# Fitting a Nanobody to the Helical Face of an LprI-like Domain

The target is a lysozyme inhibitor LprI-like N-terminal domain-containing protein. The site is built from helices, and it mixes chemistries at close range: acids (E41, D44) lie near bases (K52, R73, R79, K101), with greasy or aromatic patches (Y40, Y51, V76, L83, L105) between them. A binder must cover the greasy parts without leaving charges unpaired.

No measured affinities support any verdict here; the structures and the outcomes alike are computed.

Target sequence: MESHKNTLRGILTVIIIALSSYGTFAQSQTAANIQAGSSYEKADRELNLVYKQILIDYAKQPLFIKKFKIAQRLWVQLRNAELGAKFPETGSYGSAQPMCKSGYLEQLTRERTKFLRVWLTGIQEGDVCSGSVKTK

Starting nanobody sequence: QVQLQESGGGLVQAGGSLRLSCAASGTNIEFYRMGWYRQAPGKEREFVATILFGGGTSYADSVKGRFTISRDNAKNTVYLQMNSLKPEDTAVYYCAVNQYGLPDDIYWGQGTQVTVSS

This is the structural model for those sequences.
């Protein structure tokens, strides 16, 4: 009687813990997907702020502005193509796929922002390769 | 070229429901945030709802709890479920996408009329 009662308590405890862990895991993955999406959107907003500031700072250089807009439009298409190449098959990663896609987009986006910031910070005076980048 | 075609508008009594659809072509909507906007006569176009890449949504305060944006990537279509409609919701509703993430590259649909009578 005592052994069966303890066994039943153990089984119920394991079931409750497993269900709680499963529910927590599922809720945690949904929250992780949304959080990763939000982090990507923050990186995308930062890129667009840098991009817009470059358009403002260089507004008196219309040839640069024209070519710079072309470059950025092509880069966005490249970002999307790289995501497609990284995750070519729909549904292959189950419930975590949105988190993984967002993380990869964030990585690519932050790298582009770093690359573009050179136009805002400028290049050392006397650099013969500065091109359109302003001197600091 | 990007094309957005809205449908599902019409005349409905206050308290009723409508479901708007926006079928996209020339772009894959999975990659971009999608949005619904509306314009009442004599007013500026205003934000209604958006859905982000990761599935997060945001709504104008005036529609929270009544409207739901959703997306079907396989059909390349975004939806706006509008419940508990009010005469103040009367407007032309537009679907929009910012395909390149650039501030000046917003593509708009032609719009669908929603009229809510009392």
């Amino acid at each position: 009687m005592e052994s069966h009662k303890n066994t039943l308590r153990g089984i119920l405890t394991v079931i409750i813990i497993a269900l709680s862990s499963y529910g927590t895991f599922a809720q945690s993955q949904t929250a992780a997907n949304i959080q990763a999406g939000s982090s990507y959107e923050k990186a995308d907003r930062e890129l667009n702020l840098v991009y817009k500031q470059i358009l403002i700072d260089y507004a008196k250089q219309p040839l640069f502005i024209k070519k710079f807009k072309i470059a950025q439009r092509l880069w966005v298409q490249l970002r999307n193509a790289e995501l497609g190449a990284k995750f070519p098959e729909t549904g292959s990663y189950g419930s975590a796929q949105p988190m993984c896609k967002s993380g990869y987009l964030e990585q690519l986006t932050r790298e582009r922002t770093k690359f573009l910031r050179v136009w805002l910070t400028g290049i050392q005076e006397g650099d013969v390769c500065s091109g359109s980048v302003k001197t600091k | 070229q990007v094309q957005l075609q809205e449908s599902g508008g019409g005349l409905v009594q206050a308290g009723g429901s409508l479901r708007l659809s926006c079928a996209a072509s020339g772009t894959n909507i999975e990659f971009y945030r999608m949005g619904w906007y509306r314009q009442a006569p004599g007013k500026e176009r205003e934000f209604v709802a958006t859905i982000l890449f990761g599935g997060g949504t945001s709504y104008a305060d005036s529609v929270k709890g009544r409207f739901t944006i959703s997306r079907d990537n396989a059909k390349n279509t975004v939806y706006l479920q509008m419940n508990s409609l009010k005469p103040e919701d009367t407007a032309v509703y537009y679907c929009a996408v910012n395909q390149y993430g650039l501030p000046d590259d917003i593509y708009w649909g032609q719009g669908t009329q929603v009229t809510v009578s009392s």

Residues are numbered sequentially along each chain, not by an antibody scheme. In the starting model, CDR1 offers E30 to the target's K101, F31 to N80 and L83, Y32 to N80, and R33 to D44. In CDR2, L52 meets E41, while F53 packs against Y40, L83, K101 and L105. In CDR3, Y100 lies on R73, V76 and Q77, L102 on Y51, Q72 and R73, and P103 on Y51 and K52, while D105 pairs with R73.

## CDR1 and CDR2 above the acidic patch

The first step is a single mutation, L to F at position 52 in CDR2, where the binder's L52 rests on the target's E41. It is predicted to strengthen binding, and F52 enters the working design. F52 still packs on E41, and the binder's R33 now forms a salt bridge with E41 as well as D44. A likely reason is that the larger side chain covers more of E41.

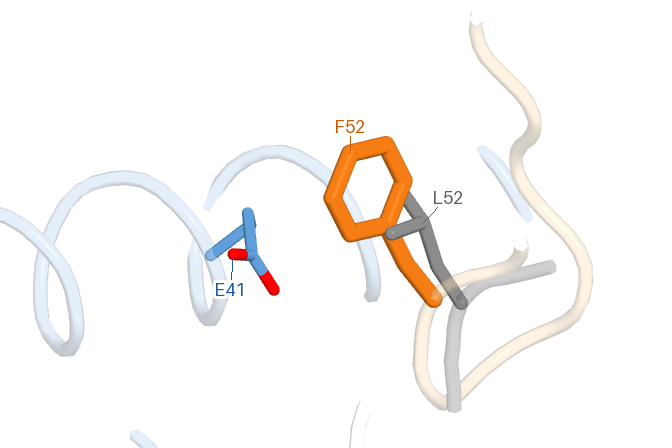
The L to F mutation at position 52 of the binder, with the old side chain in gray, the new one in orange and the target's E41 in blue. Each close-up shows one of several predicted models, with close polar atoms joined by dashes; a bond that most other predictions lack is treated as absent in the text.

The next step changes three neighbors in CDR1: F to L at position 31, Y to N at 32 and R to K at 33. F31 packs on the target's N80 and L83, Y32 hydrogen-bonds to N80, and R33 pairs with E41 and D44. The trio is predicted to weaken binding greatly, so the working design stands. The model finds no reliable placement for the variant, so no contacts explain the drop. Lysine keeps arginine's positive charge, but the three effects cannot be separated.

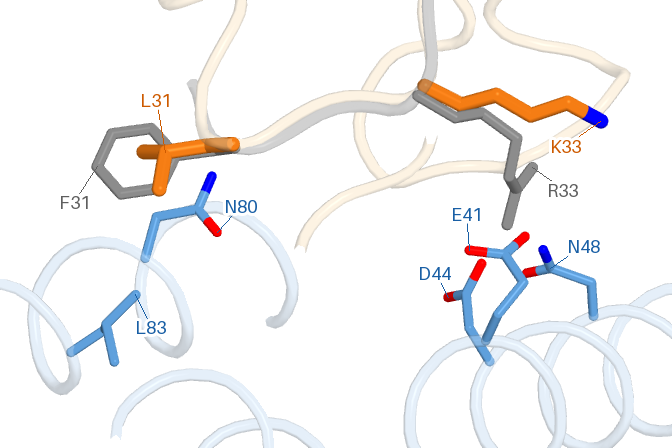
The mutations F to L at position 31 and R to K at position 33, laid onto the earlier design's pose, near the target's E41, D44, N48, N80 and L83.

Now Y32 stays, and the step combines F to L at position 31, R to K at 33 and F to A at 52. The first two residues have the contacts just described, and F52 packs on the target's E41. This variant is expected to be a weaker binder, and it is set aside. Again the modelled pose is too uncertain to show what replaces the old contacts.

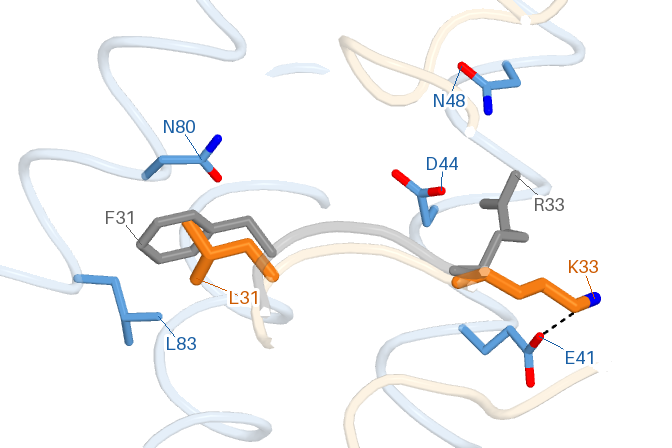
The mutations F to L at position 31 and R to K at position 33, near the target's E41, D44, N48, N80 and L83.

The following step keeps F31 and joins R to K at position 33 and F to A at 52 with I to V at 106, late in CDR3. R33 and F52 serve the target's acidic patch, while I106 has no lasting contact with the target. Together the mutations are predicted to impair binding, and the working design is unchanged. Without a trustworthy pose, the contacts offer no explanation.

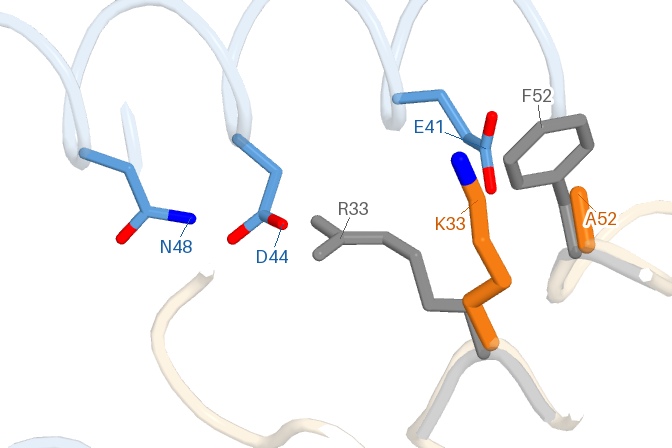
The mutations R to K at position 33 and F to A at position 52, near the target's E41, D44 and N48.

Another combination takes Y to N at position 32, R to K at 33 and F to A at 52. It replaces the hydrogen bond to the target's N80, the salt bridges to E41 and D44, and the packing on E41. Binding is predicted to weaken by a wide margin, so nothing is carried forward. The model cannot place this variant with confidence either, and the cause stays open.

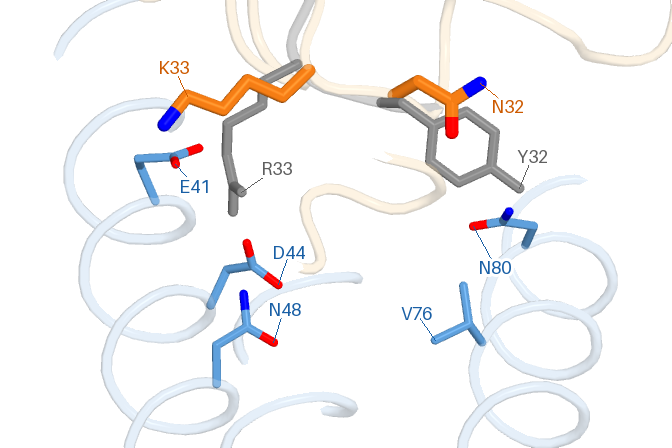
The mutations Y to N at position 32 and R to K at position 33, laid onto the earlier design's pose, near the target's E41, D44, N48, V76 and N80.

The next step pairs R to K at position 33 and F to A at 52 with N to L at 98, at the start of CDR3. N98 makes no steady contact with the target; the other two residues work on E41 and D44. The set is predicted to strengthen binding by a large margin, and all three mutations join the working design.

K33 keeps a salt bridge with E41, A52 only grazes E41, and L98 still has no steady target contact. The pose shifts: the binder's Y100 leaves R73 and V76 to pack on Y40 and E41, with a hydrogen bond to E41, while Y32 loses its bond to N80. The new place probably suits tyrosine, which offers both an aromatic ring and a polar group. K33 and A52 also appear together in weaker variants, which draws attention to L98, but no step tests it alone.

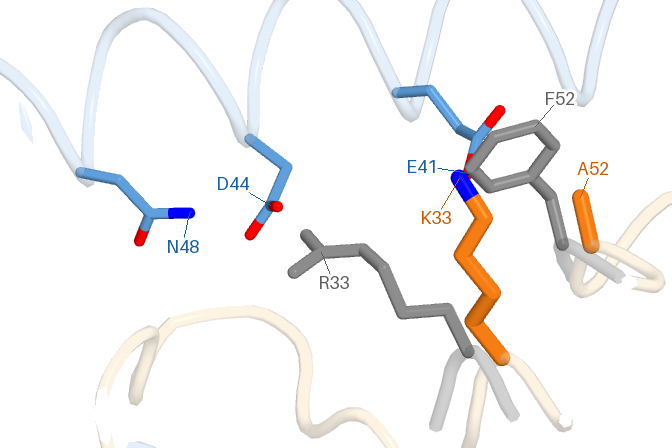
The mutations R to K at position 33 and F to A at position 52, near the target's E41, D44 and N48.

## The CDR2 glycines and the shoulders of CDR3

This step changes G to N at position 54, G to H at 55 and Q to D at 99. G54 lies close to the target's N33, I34, G37 and S102, G55 skims I34, and Q99 skims V76. The variant is expected to be a much weaker binder, so the working design keeps its glycines and Q99.

N54 merely grazes E41, and H55 and D99 hold nothing steadily. The pose moves: F31 trades N80 for K101 and L105, K33 loses its salt bridge with E41, and F53 loses L83, though T27 gains a hydrogen bond to N80. Perhaps the larger side chains crowd a tight spot, but D99 changes too, so the blame is shared.

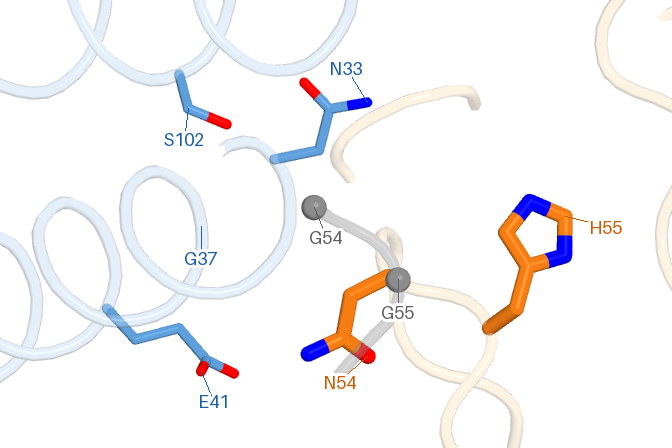
The mutations G to N at position 54 and G to H at position 55, near the target's N33, G37, E41 and S102.

Next come A to Y at position 52, Q to E at 99 and P to D at 103. A52 and Q99 have only faint contacts, with the target's E41 and V76, while P103 packs on N48, Y51 and K52. The combination is predicted to weaken binding, and it is dropped.

Yet the model shows new contacts. Y52 packs on E41, and E99 packs on V76 and pairs with R79. D103 pairs with K52, packs on N48 and bonds to it through its own backbone. K33 also reaches D44, and L102 packs on Y51. The contacts do not explain the result, a reminder that added salt bridges need not mean tighter predicted binding.

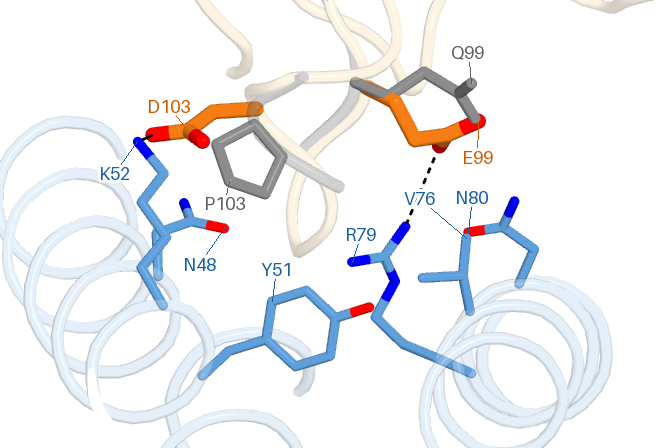
The mutations P to D at position 103 and Q to E at position 99, near the target's N48, Y51, K52, V76, R79 and N80.

## The tip and tail of CDR3

Three mutations now fall on the loop's main contacts: Y to S at position 100, L to E at 102 and D to N at 105. Y100 packs on the target's Y40, E41 and D44, hydrogen-bonds to E41, and bonds to R79 through its backbone. L102 packs on Q72, R73 and V76, and D105 pairs with R73. Binding is predicted to be strongly impaired, so all three residues stay.

S100 hydrogen-bonds to Y40 and R79, E102 packs on and pairs with R73, and N105 only skims R73. Y32 regains its bond to N80. The likely cost is lost packing, since the small serine and charged glutamate cannot replace a ring and a greasy side chain.

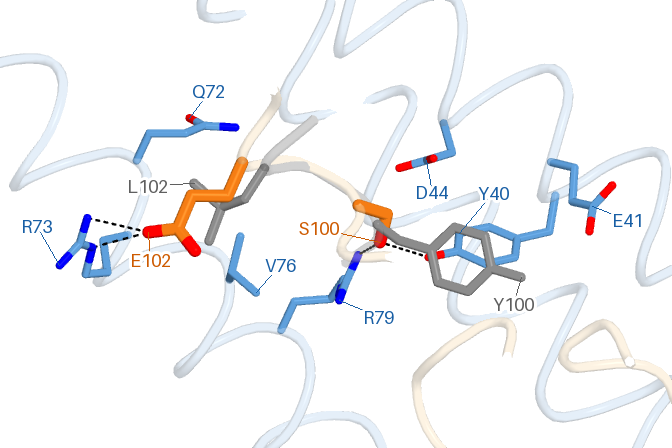
The mutations Y to S at position 100 and L to E at position 102, near the target's Y40, E41, D44, Q72, R73, V76 and R79.

A single mutation follows, I to V at position 106, where I106 has no steady contact with the target. Predicted binding stays about the same, and the working design keeps I106. V106 makes no steady contact either, although the nearby salt bridge between D105 and the target's R73 drops out of the model. The swap is probably mild because both side chains are greasy and similar in size.

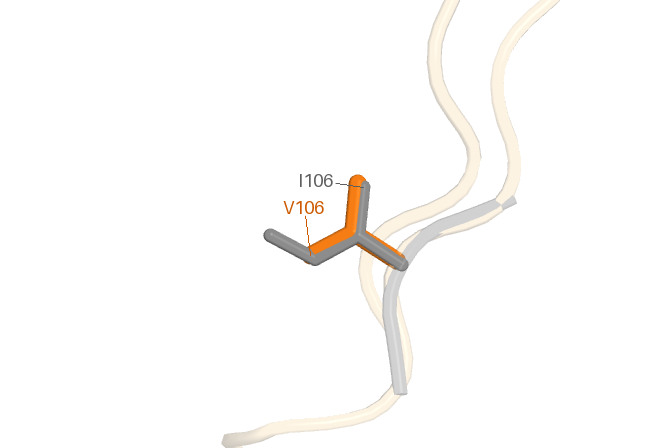
The I to V mutation at position 106 of the binder, with no target residue close enough to be drawn.

The next step combines Y to R at position 100, G to H at 101 and D to E at 105. Y100 and D105 have the roles described above, and G101 bonds through its backbone to the target's D44 and Q72. The result is expected to be a far weaker binder, and the working design stands.

R100 only brushes N48, and E105 holds nothing steadily, despite keeping aspartate's charge. H101 hydrogen-bonds to D44 and R79 and packs on D44, V76 and R79. L102 loses V76, and P103 loses N48. Histidine's bulk in place of glycine may disturb the loop, though the mutations cannot be told apart here.

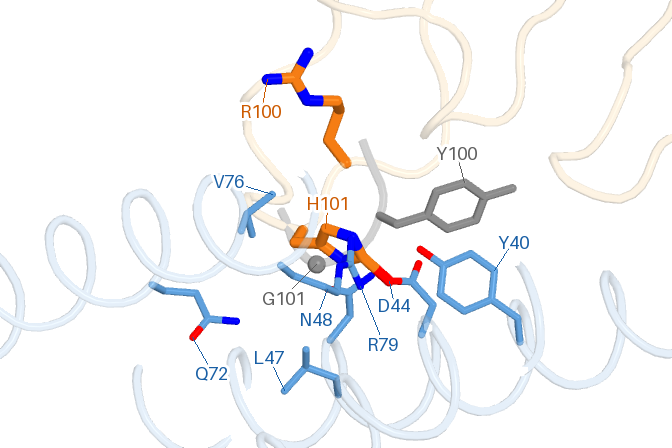
The mutations G to H at position 101 and Y to R at position 100, near the target's Y40, D44, L47, N48, Q72, V76 and R79.

Position 99 returns with one mutation, Q to P, where Q99 has only a faint touch on the target's V76. It is predicted to leave binding essentially unchanged, and Q99 is retained. P99 makes no steady contact, while Y32 regains its hydrogen bond to N80. Little is lost, probably because Q99 contributes little.

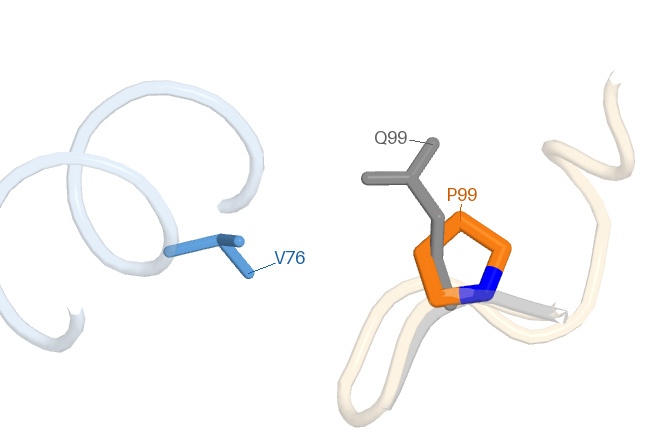
The Q to P mutation at position 99 of the binder, near the target's V76.

Now Y to R at position 100 is tried alone, against the same contacts with the target's Y40, E41, D44 and R79. It is predicted to weaken binding severely, so Y100 remains. R100 forms salt bridges with both E41 and D44, packs on D44 and keeps the backbone bond to R79. Y32 also bonds to N80, but F53 loses L83. Since this mutation stands alone, the drop belongs to it: the new charge pairs apparently do not repay the lost aromatic ring.

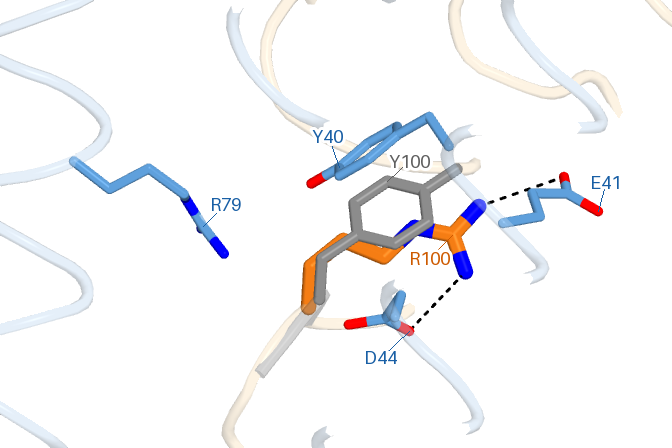
The Y to R mutation at position 100 of the binder, near the target's Y40, E41, D44 and R79.

## CDR1 beside N80

This step brings together F to L at position 31, Y to N at 32 and I to V at 106. F31 packs on the target's N80 and L83, Y32 now only grazes N80, and I106 has no steady contact. The trio is predicted to improve binding, and it enters the working design.

L31 packs on N80 alone, N32 and V106 hold nothing steadily, and F53 loses L83. Fewer contacts do not explain a gain. Because V106 alone changes little, the benefit probably comes from the CDR1 pair, whose shares remain unknown.

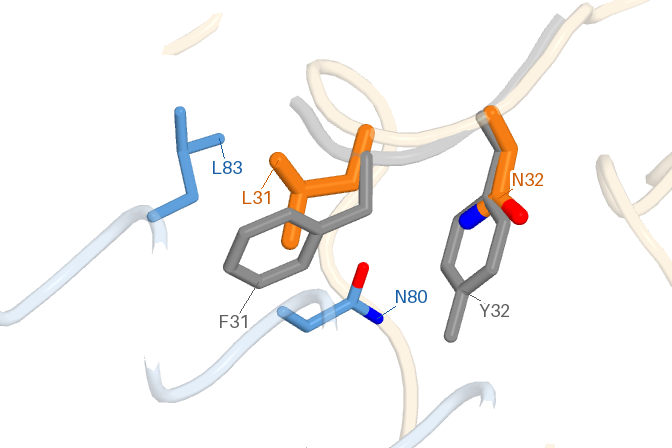
The mutations F to L at position 31 and Y to N at position 32, near the target's N80 and L83.

## CDR2 and the CDR3 tip together

The next step joins G to W at position 55, Y to P at 100 and L to Q at 102. G55 skims the target's I34, Y100 covers Y40, E41 and D44, and L102 packs on Q72, R73 and V76. The variant is expected to be a far weaker binder, and the working design is kept.

W55 gains a good deal: it packs on N33, I34 and P98, and its side chain bonds to the backbone of N33. G101 adds a backbone bond to N48. But P100 packs only on R79, and Q102 loses V76. The loss of tyrosine's ring and polar group is the likeliest reason.

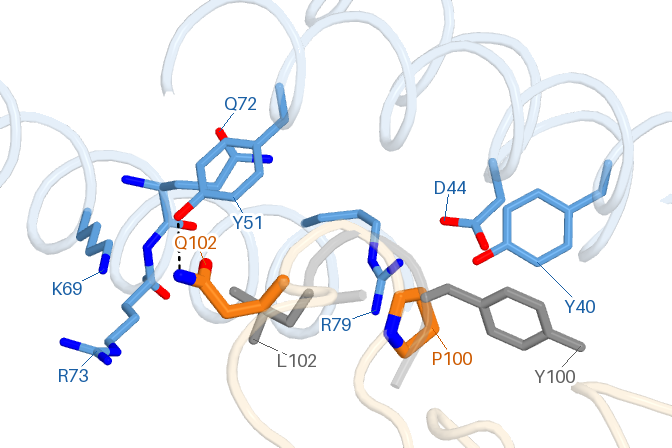
The mutations Y to P at position 100 and L to Q at position 102, near the target's Y40, D44, Y51, K69, Q72, R73 and R79.

The working design is now the overall best, and it is predicted to bind far more strongly than the start. It carries L31, N32, K33, A52, L98 and V106.

Final nanobody sequence: QVQLQESGGGLVQAGGSLRLSCAASGTNIELNKMGWYRQAPGKEREFVATIAFGGGTSYADSVKGRFTISRDNAKNTVYLQMNSLKPEDTAVYYCAVLQYGLPDDVYWGQGTQVTVSS

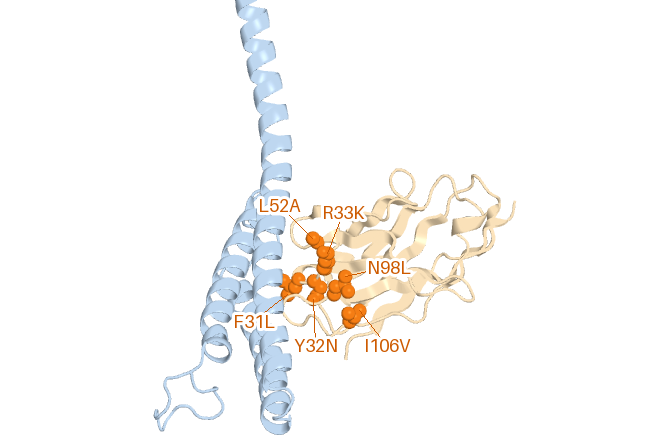
The whole final complex, with the target in pale blue, the binder in pale orange and the side chains that differ from the start as orange spheres.

## What this target wants from a binder

The predictions favor, above all, a tyrosine at position 100, set against the target's Y40, E41 and D44. Serine, arginine and proline there all accompany large predicted losses, and arginine fails even alone. Filling an acidic patch with positive charge is no substitute for the right aromatic side chain.

Around that anchor, the best design keeps a positive side chain at position 33 for E41, E30 for K101, and F53 over Y40, K101, S102 and L105. E30 and F53 are never varied, so their importance is inferred from contacts alone. L102 suits the Q72, R73 and V76 surface; its polar replacements do poorly, but always alongside a changed Y100. P103 and G101 also look worth keeping, on similarly mixed evidence. D105 can pair with R73, yet V106 alone loses that pairing in the model at no clear cost.

Other positions depend on their surroundings. At 52, phenylalanine helps early on, while alanine belongs to a much stronger set with K33 and L98. L31 and N32 accompany losses in the early background and a gain in the later one. Positions 99 and 106 tolerate proline and valine.

The predictions advise against giving up Y100, and they urge caution about enlarging G54 or G55 or adding charge at the edges of CDR3 merely to gain contacts. Test combined mutations singly where possible, and retest them when the pose shifts.